Substitutions in a minibinder against Persicimonas caeni gamma-glutamylcyclotransferase

The target is gamma-glutamylcyclotransferase from Persicimonas caeni, or possibly one domain of it. The site consists of two helical stretches and their adjoining loops, and the binder is a helical protein of 66 residues. All structures and binding outcomes here are computer predictions, with nothing measured.

Target sequence: MTVRTEQMTRLFVYGTLRPSESRWPAIEEFVARAEPAKLEGFRMHALPEGYPAIEPGQGEVIGTLLHLEPALVVAALAKADQIEGYIEGSPDSLYERVVVDVGGADAYTYVYHPNRRDHLHTRGRLIESGDWLNRG

Starting binder: MSFSDLTEKAKKLIILDIIFFLDPDADPEEYMKKYYEIRKGFTEEEEKNYKKMKKAFLLAIAEVLQ

Predicted structure:
């Protein structure tokens, strides 16, 4: 008998993976439920490539907290990682999957990879609302 | 309700979902293009039945693969 620690089943999404956004269909099948949420201590830019990216900073990010089906979490994260261009341990990742605090609960989210900071700051446009769906 | 009770569109979409789930190398962009194409004209009832049935299949598949 193997005793397991609790697997993280929460994923905070703020851009194209939000319900009804362009990439939602690729992850919807793994989601048990979704609720509005916000992430403190991060700021968001719109990238010219057509999607948002967040990094640590003053502000808040408006998004959705996804509660993944426990039996499907591994598959869900594999698909989300593929979409976000996260490769564990790779300095060439587009986004990095990290653990953040969302309303007092730990959740995964995707932050822009630190090695790409120059692109974010020179080509990105700050979204002052913190909300991809209200980006002006 | 059984799989055979679904509309042809809903059946095709569930099959697409299962293929996407099972293939770790599947291209999400190709999946999404087919996803939106197949579901054109979905009714509220189709959406409800599709979502319920696909979840049942994916959970059953995940159980078998463990």
């Amino acid at each position: 008998m193997t005793v397991r620690t609790e697997q993280m089943t929460r994923l905070f999404v703020y851009g194209t993976l939000r319900p009804s956004e362009s990439r939602w269909p690729a992850i919807e099948e793994f989601v048990a439920r979704a609720e509005p949420a916000k992430l403190e201590g991060f700021r968001m830019h719109a990238l010219p490539e057509g999607y948002p990216a967040i990094e640590p900073g003053q502000g808040e990010v408006i998004g959705t907290l996804l509660h993944l089906e426990p039996a499907l979490v591994v598959a869900a994260l594999a698909k989300a990682d593929q979409i976000e261009g996260y490769i564990e341990g790779s300095p060439d990742s587009l986004y990095e999957r990290v653990v953040v605090d969302v309303g007092g609960a730990d959740a995964y989210t995707y932050v822009y990879h630190p090695n790409r900071r120059d692109h974010l700051h020179t080509r990105g446009r700050l979204i002052e609302s913190g909300d991809w769906l209200n980006r002006g | 309700m059984s799989f055979s009770d679904l509309t042809e569109k809903a059946k095709k979409l569930i099959i697409l979902d299962i293929i996407f789930f099972l293939d770790p190398d599947a291209d999400p962009e190709e999946y999404m293009k087919k996803y939106y194409e197949i579901r054109k004209g979905f009714t509220e009832e189709e959406e409800k039945n599709y979502k319920k049935m696909k979840k049942a299949f994916l959970l059953a598949i995940a159980e078998v693969l463990q």

Every substitution is in the binder, and each mutant is built on and compared with the best design so far.

1. The mutant p.Met32His replaces a helix 2 methionine that rests against target Arg23. It is predicted to leave a poorer binder, so Met32 stays. The model cannot place this mutant reliably, but a flexible, nonpolar chain may suit the arginine's stem better than a polar ring.

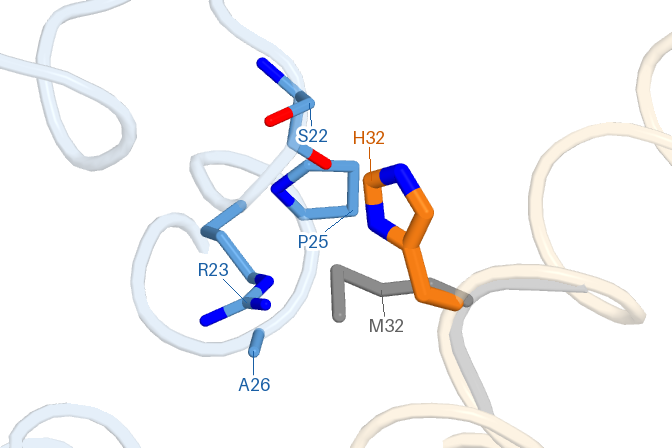
Here p.Met32His is overlaid on the earlier pose near target Arg23, Pro25 and Ala26, with the old side chain gray, the new orange and target residues blue. Throughout, dashed lines are the polar contacts of just the one model drawn; the discussion ignores those that don't recur across predictions.

2. This mutant combines p.Tyr35Met and p.Ala62Asn. Tyr35 lies against target Pro25, while Ala62, in helix 3, grazes target Ala71 and Leu72. Predicted affinity moves upward, and both are kept. The pose shifts, Met35 only brushes Pro25, and Asn62 hydrogen bonds to the target backbone at Ala71, Val73, Val74 and Ala75. An amide plausibly suits the exposed backbone where this target helix begins, though neither substitution is tested alone.

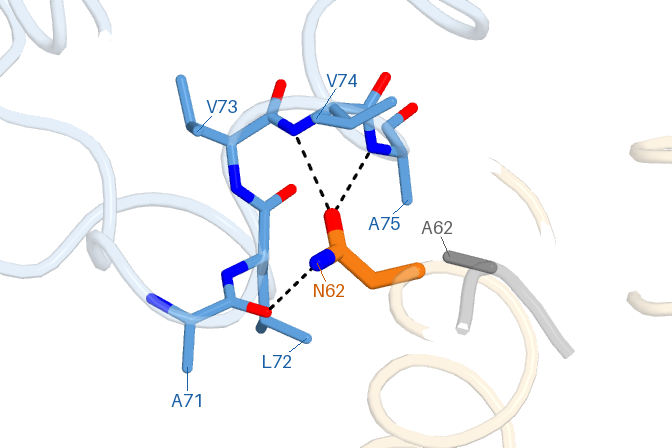
Substitution p.Ala62Asn beside target Ala71 through Ala75, with the old binder overlaid on the new pose.

3. In helix 1, p.Phe20Met replaces a residue that contacts target Lys79 and makes a backbone hydrogen bond to target Gln82. My reading of the prediction is that binding is essentially unchanged, and Phe20 stays. Met20 makes a backbone bond to Lys79 instead, suggesting the ring is dispensable here.

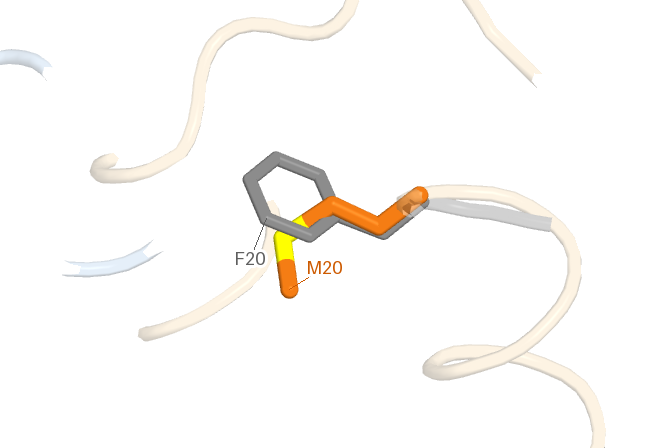
Substitution p.Phe20Met, with the old binder overlaid on the new pose and no target residue near enough to draw.

4. Next, p.Asn62Asp swaps the amide bonded to the target backbone around Ala71 to Ala75 for a carboxylate. The predicted result is a much poorer binder, so it is dropped. No dependable pose emerges, but aspartate's inability to donate a hydrogen bond may matter.

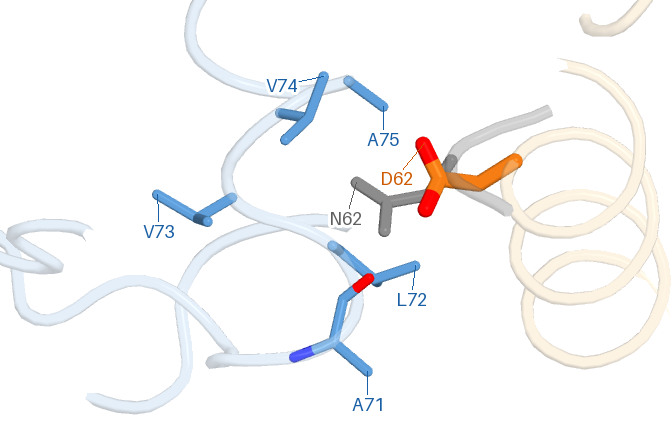
Substitution p.Asn62Asp beside target Ala71 through Ala75.

5. In helix 2, p.Tyr31Met replaces a ring that now just skims target Lys79. Computed affinity moves sharply upward, and the substitution is kept. Met31 has no persistent target contact, although binder Gln66 now reaches target Val74. The contacts do not explain so large a gain.

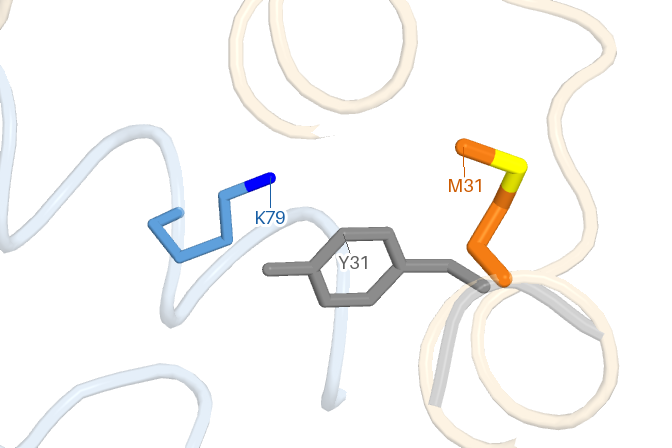
Substitution p.Tyr31Met near target Lys79.

6. With Met31 in place, p.Asn62Asp again replaces the amide that bonds to the target backbone at Ala71 and Val73 through Ala75. I read the model as saying that binding weakens, so Asn62 stays. Asp62 keeps the bonds to Val73, Val74 and Ala75 but loses the one to Ala71. That fits a site wanting a donor as well as an acceptor.

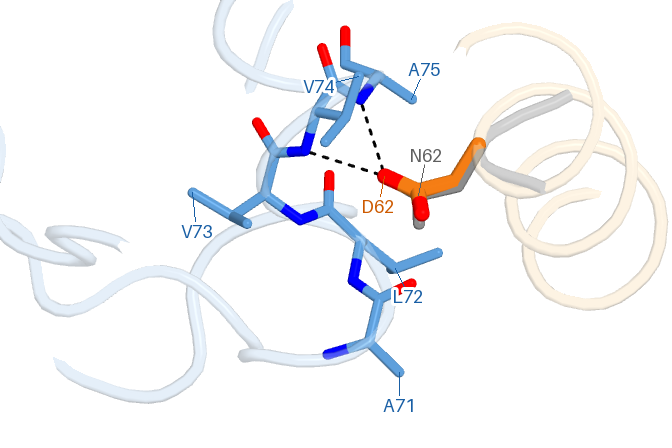
Substitution p.Asn62Asp next to target Ala71, Leu72, Val73, Val74 and Ala75.

7. Here p.Leu59Ile accompanies p.Asn62Lys. Leu59 sits against target Leu72, and Asn62 holds the neighboring target backbone. The pair is predicted to leave a far poorer binder and is discarded. There is no trustworthy pose. Lysine cannot accept hydrogen bonds as asparagine does, but this mutant cannot separate the two substitutions.

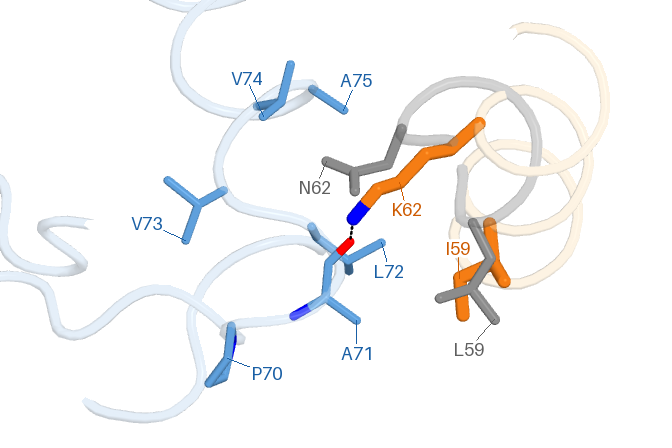
Substitutions p.Leu59Ile and p.Asn62Lys beside target Pro70 through Ala75.

8. This mutant pairs p.Phe21Ala with p.Lys55Arg. Phe21 nestles against target Phe30, Ala75 and Lys79, while Lys55 leans on target Leu72. Modelled affinity moves steeply downward, and neither is kept. Ala21 scarcely reaches Lys79, and Arg55 forms a salt bridge with target Glu69. Lost hydrophobic packing is a plausible cause, though either substitution could contribute.

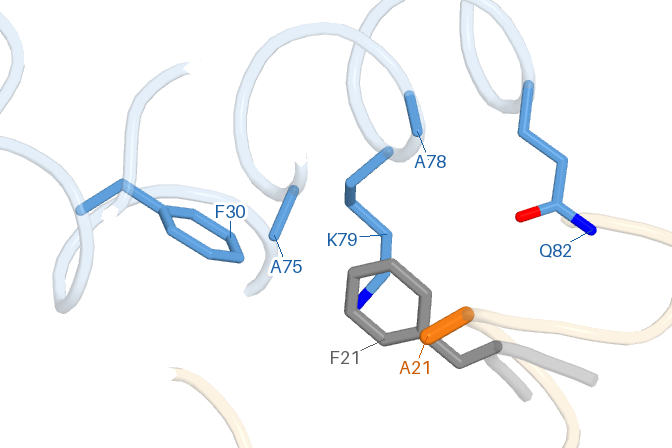
Substitution p.Phe21Ala among target Phe30, Ala75, Ala78, Lys79 and Gln82.

9. Near the start of helix 2, p.Pro28Val replaces a proline touching target Ile83. Going by the prediction, binding strengthens, and Val28 is carried forward. It contacts both Arg23 and Ile83 on the target, and binder Asp23 gains a backbone hydrogen bond to target Gln82. A compact, branched side chain seems to fit between the two target segments.

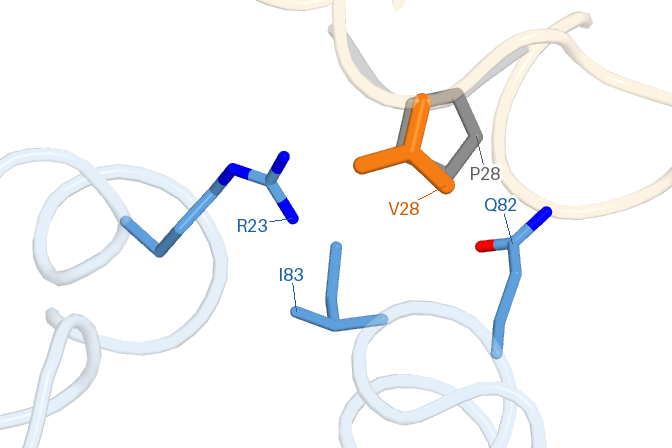
Substitution p.Pro28Val near target Arg23, Gln82 and Ile83.

10. Now p.Phe20Thr comes with p.Ala26Thr. Phe20 covers target Gln82 and Ile83, with a backbone bond to Gln82, which the loop residue Ala26 only grazes. The model predicts a much poorer binder, so both are dropped. Thr20 keeps the backbone bond but loses the packing, while Thr26 adds no contact. Position 20 may need a longer nonpolar side chain, although Thr26 could share the blame.

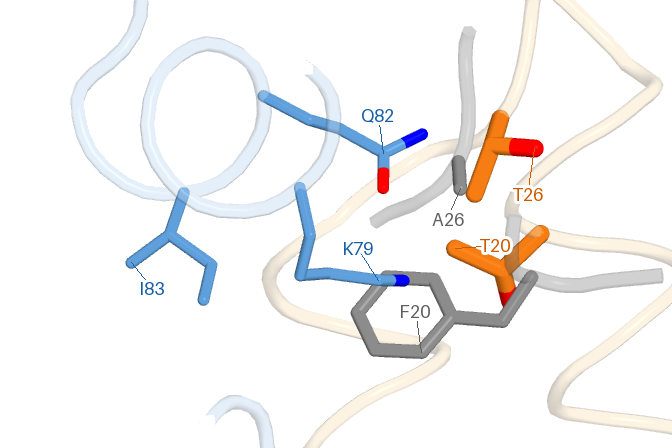
Substitutions p.Phe20Thr and p.Ala26Thr near target Lys79, Gln82 and Ile83.

11. The mutant p.Phe21Tyr adds a hydroxyl to the ring lying on target Ala75, Ala78 and Lys79. Predicted affinity falls a long way, and Phe21 stays. Tyr21 contacts target Phe30 and Ala75 instead, while binder Phe20, Lys55 and Leu65 each lose packing. This largely nonpolar spot probably accommodates the hydroxyl poorly.

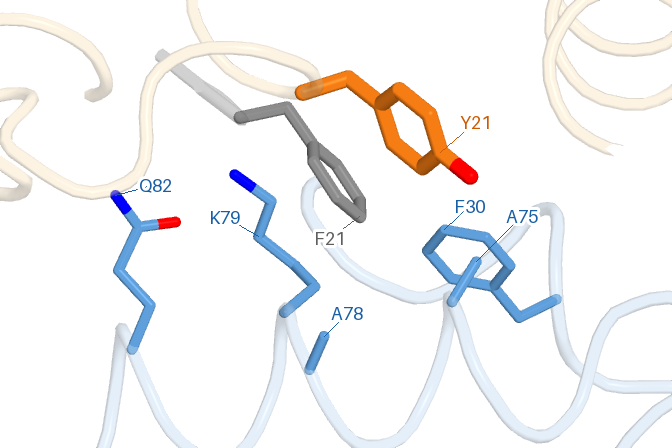
Substitution p.Phe21Tyr among target Phe30, Ala75, Ala78, Lys79 and Gln82.

12. This mutant combines p.Glu29Asp and p.Lys54Asn. Binder Glu29 lightly touches target Arg23, while Lys54 lies against the target's own Glu29 in a salt bridge. My reading is that predicted binding stays about level, and neither is kept. Asp29 forms a salt bridge with Arg23, and Asn54 hydrogen bonds to target Glu29, perhaps standing in for the lost charge pair.

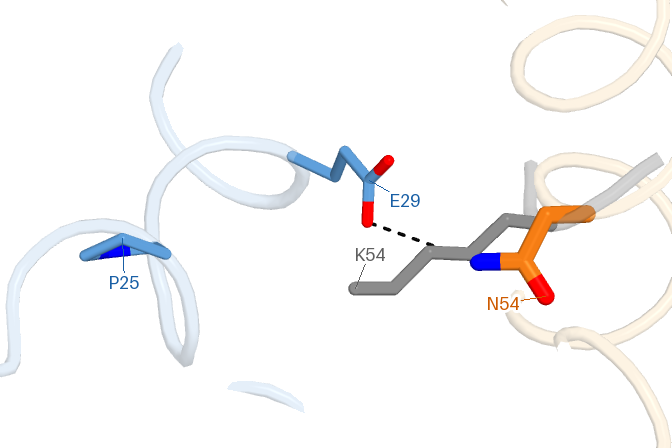
Substitution p.Lys54Asn near target Pro25 and Glu29.

13. On its own, p.Glu29Asp shortens the binder acid that brushes target Arg23. It is predicted to leave binding about the same and is not adopted. The salt bridge to Arg23 appears again, but the one between binder Lys51 and target Glu28 disappears, along with some packing. The gains and losses may cancel.

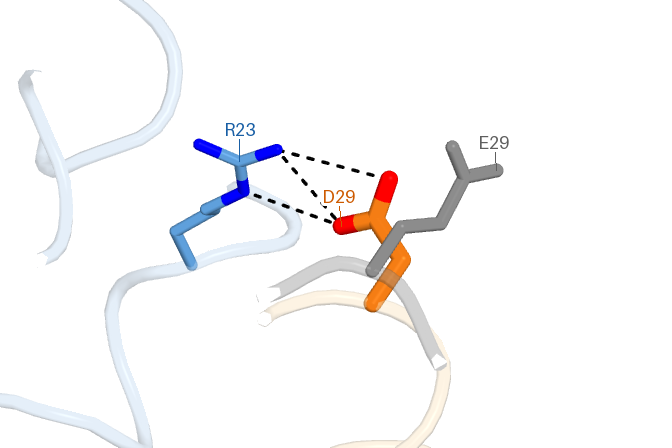
Substitution p.Glu29Asp beside target Arg23.

14. In helix 3, p.Tyr50Phe removes a hydroxyl from a residue with no lasting target contact. Computed affinity does not move appreciably, and Tyr50 stays. Phe50 also remains clear of the target, which probably explains the indifference.

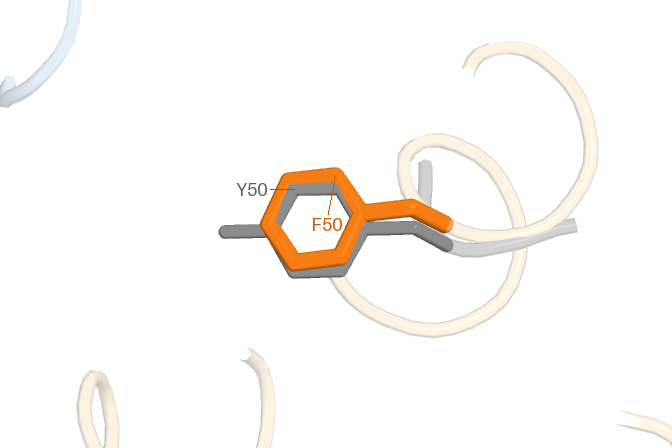
Substitution p.Tyr50Phe, with no target residue near enough to draw.

15. Taken alone, p.Leu59Ile reshapes a side chain resting on target Leu72. I take the prediction to mean essentially unchanged binding, so Leu59 stays. Ile59 makes the same contact. This points to Lys62 as the likelier problem in mutant 7, though that mutant lacked Val28.

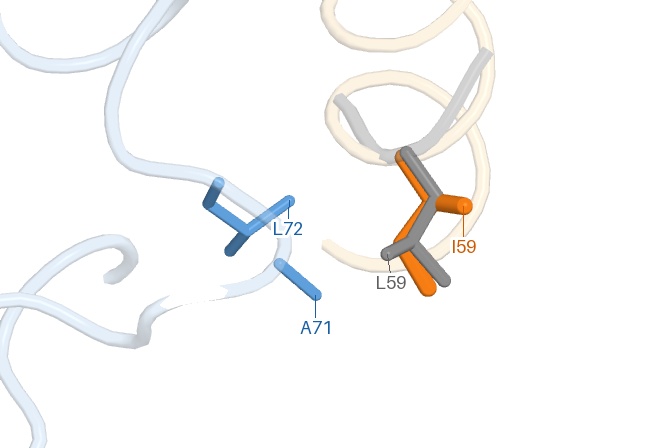
Substitution p.Leu59Ile beside target Ala71 and Leu72.

16. The mutant p.Lys54Leu replaces the lysine that lies against and pairs with target Glu29. It is predicted to leave a far poorer binder and is discarded. Leu54 still touches Glu29 but cannot bond to it, and binder Arg39 loses its own salt bridge to that acid. Since Asn54 is tolerated in mutant 12, a polar partner may matter more than the charge itself.

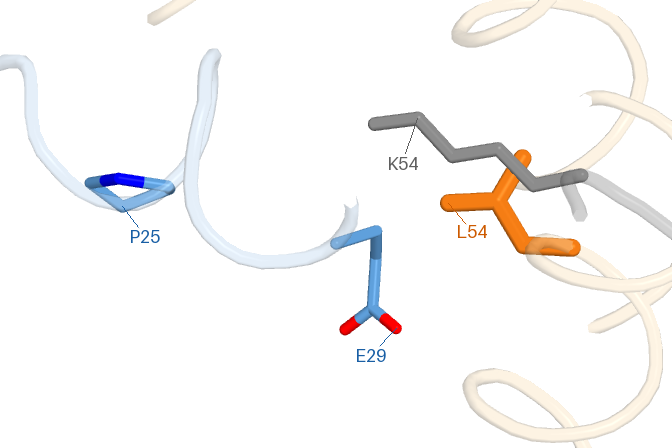
Substitution p.Lys54Leu near target Pro25 and Glu29.

17. With p.Val28Tyr, a large ring replaces the valine touching target Arg23 and Ile83. Predicted affinity moves strongly downward, and Val28 stays. Tyr28 keeps both contacts and hydrogen bonds to target Gln82, but binder Phe20 loses its hold on Gln82 and Ile83. The extra bulk seems to displace a useful neighbor.

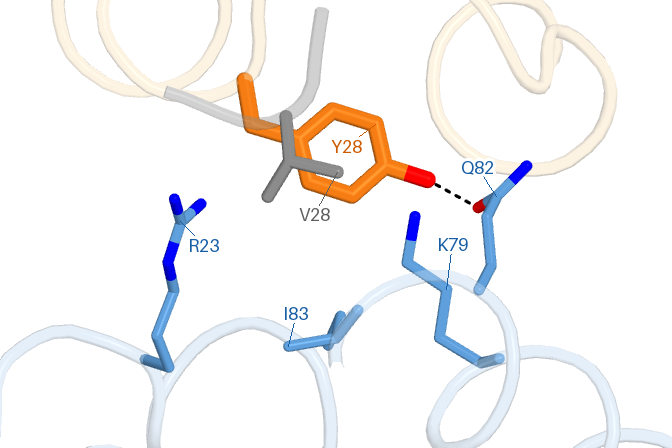
Substitution p.Val28Tyr among target Arg23, Lys79, Gln82 and Ile83.

The best design overall is mutant 9, carrying p.Pro28Val, p.Tyr31Met, p.Tyr35Met and p.Ala62Asn. Its interface is modelled with confidence, and it is predicted to bind far better than the starting design.

Final binder: MSFSDLTEKAKKLIILDIIFFLDPDADVEEMMKKMYEIRKGFTEEEEKNYKKMKKAFLLAINEVLQ

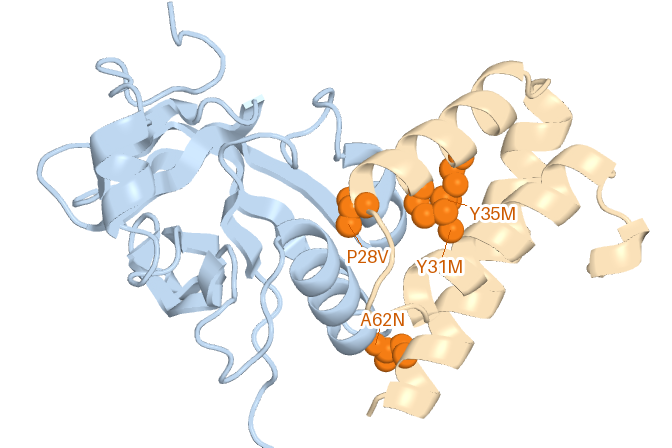
The final complex, with the target pale blue, the binder pale orange and side chains that differ from the start as orange spheres.

For this target, the predictions favor an amide at binder position 62, donating and accepting hydrogen bonds along the target backbone from Ala71 to Ala75. They also favor nonpolar packing: phenylalanine at 21 against target Ala75, Ala78 and Lys79, a compact valine at 28 between target Arg23 and Ile83, and methionine at 32 over target Arg23, Pro25 and Ala26. Phenylalanine or methionine serves at 20, and leucine or isoleucine at 59. Position 54 appears to need a polar partner for target Glu29. Methionine is preferred to tyrosine at 31 for unclear reasons, while Met35 has no separate evidence behind it.

The predictions argue against tyrosine at binder positions 21 and 28, histidine at 32, leucine at 54 and aspartate at 62. Lys62, Ala21 and Thr20 are also suspect, although each appears only alongside another substitution.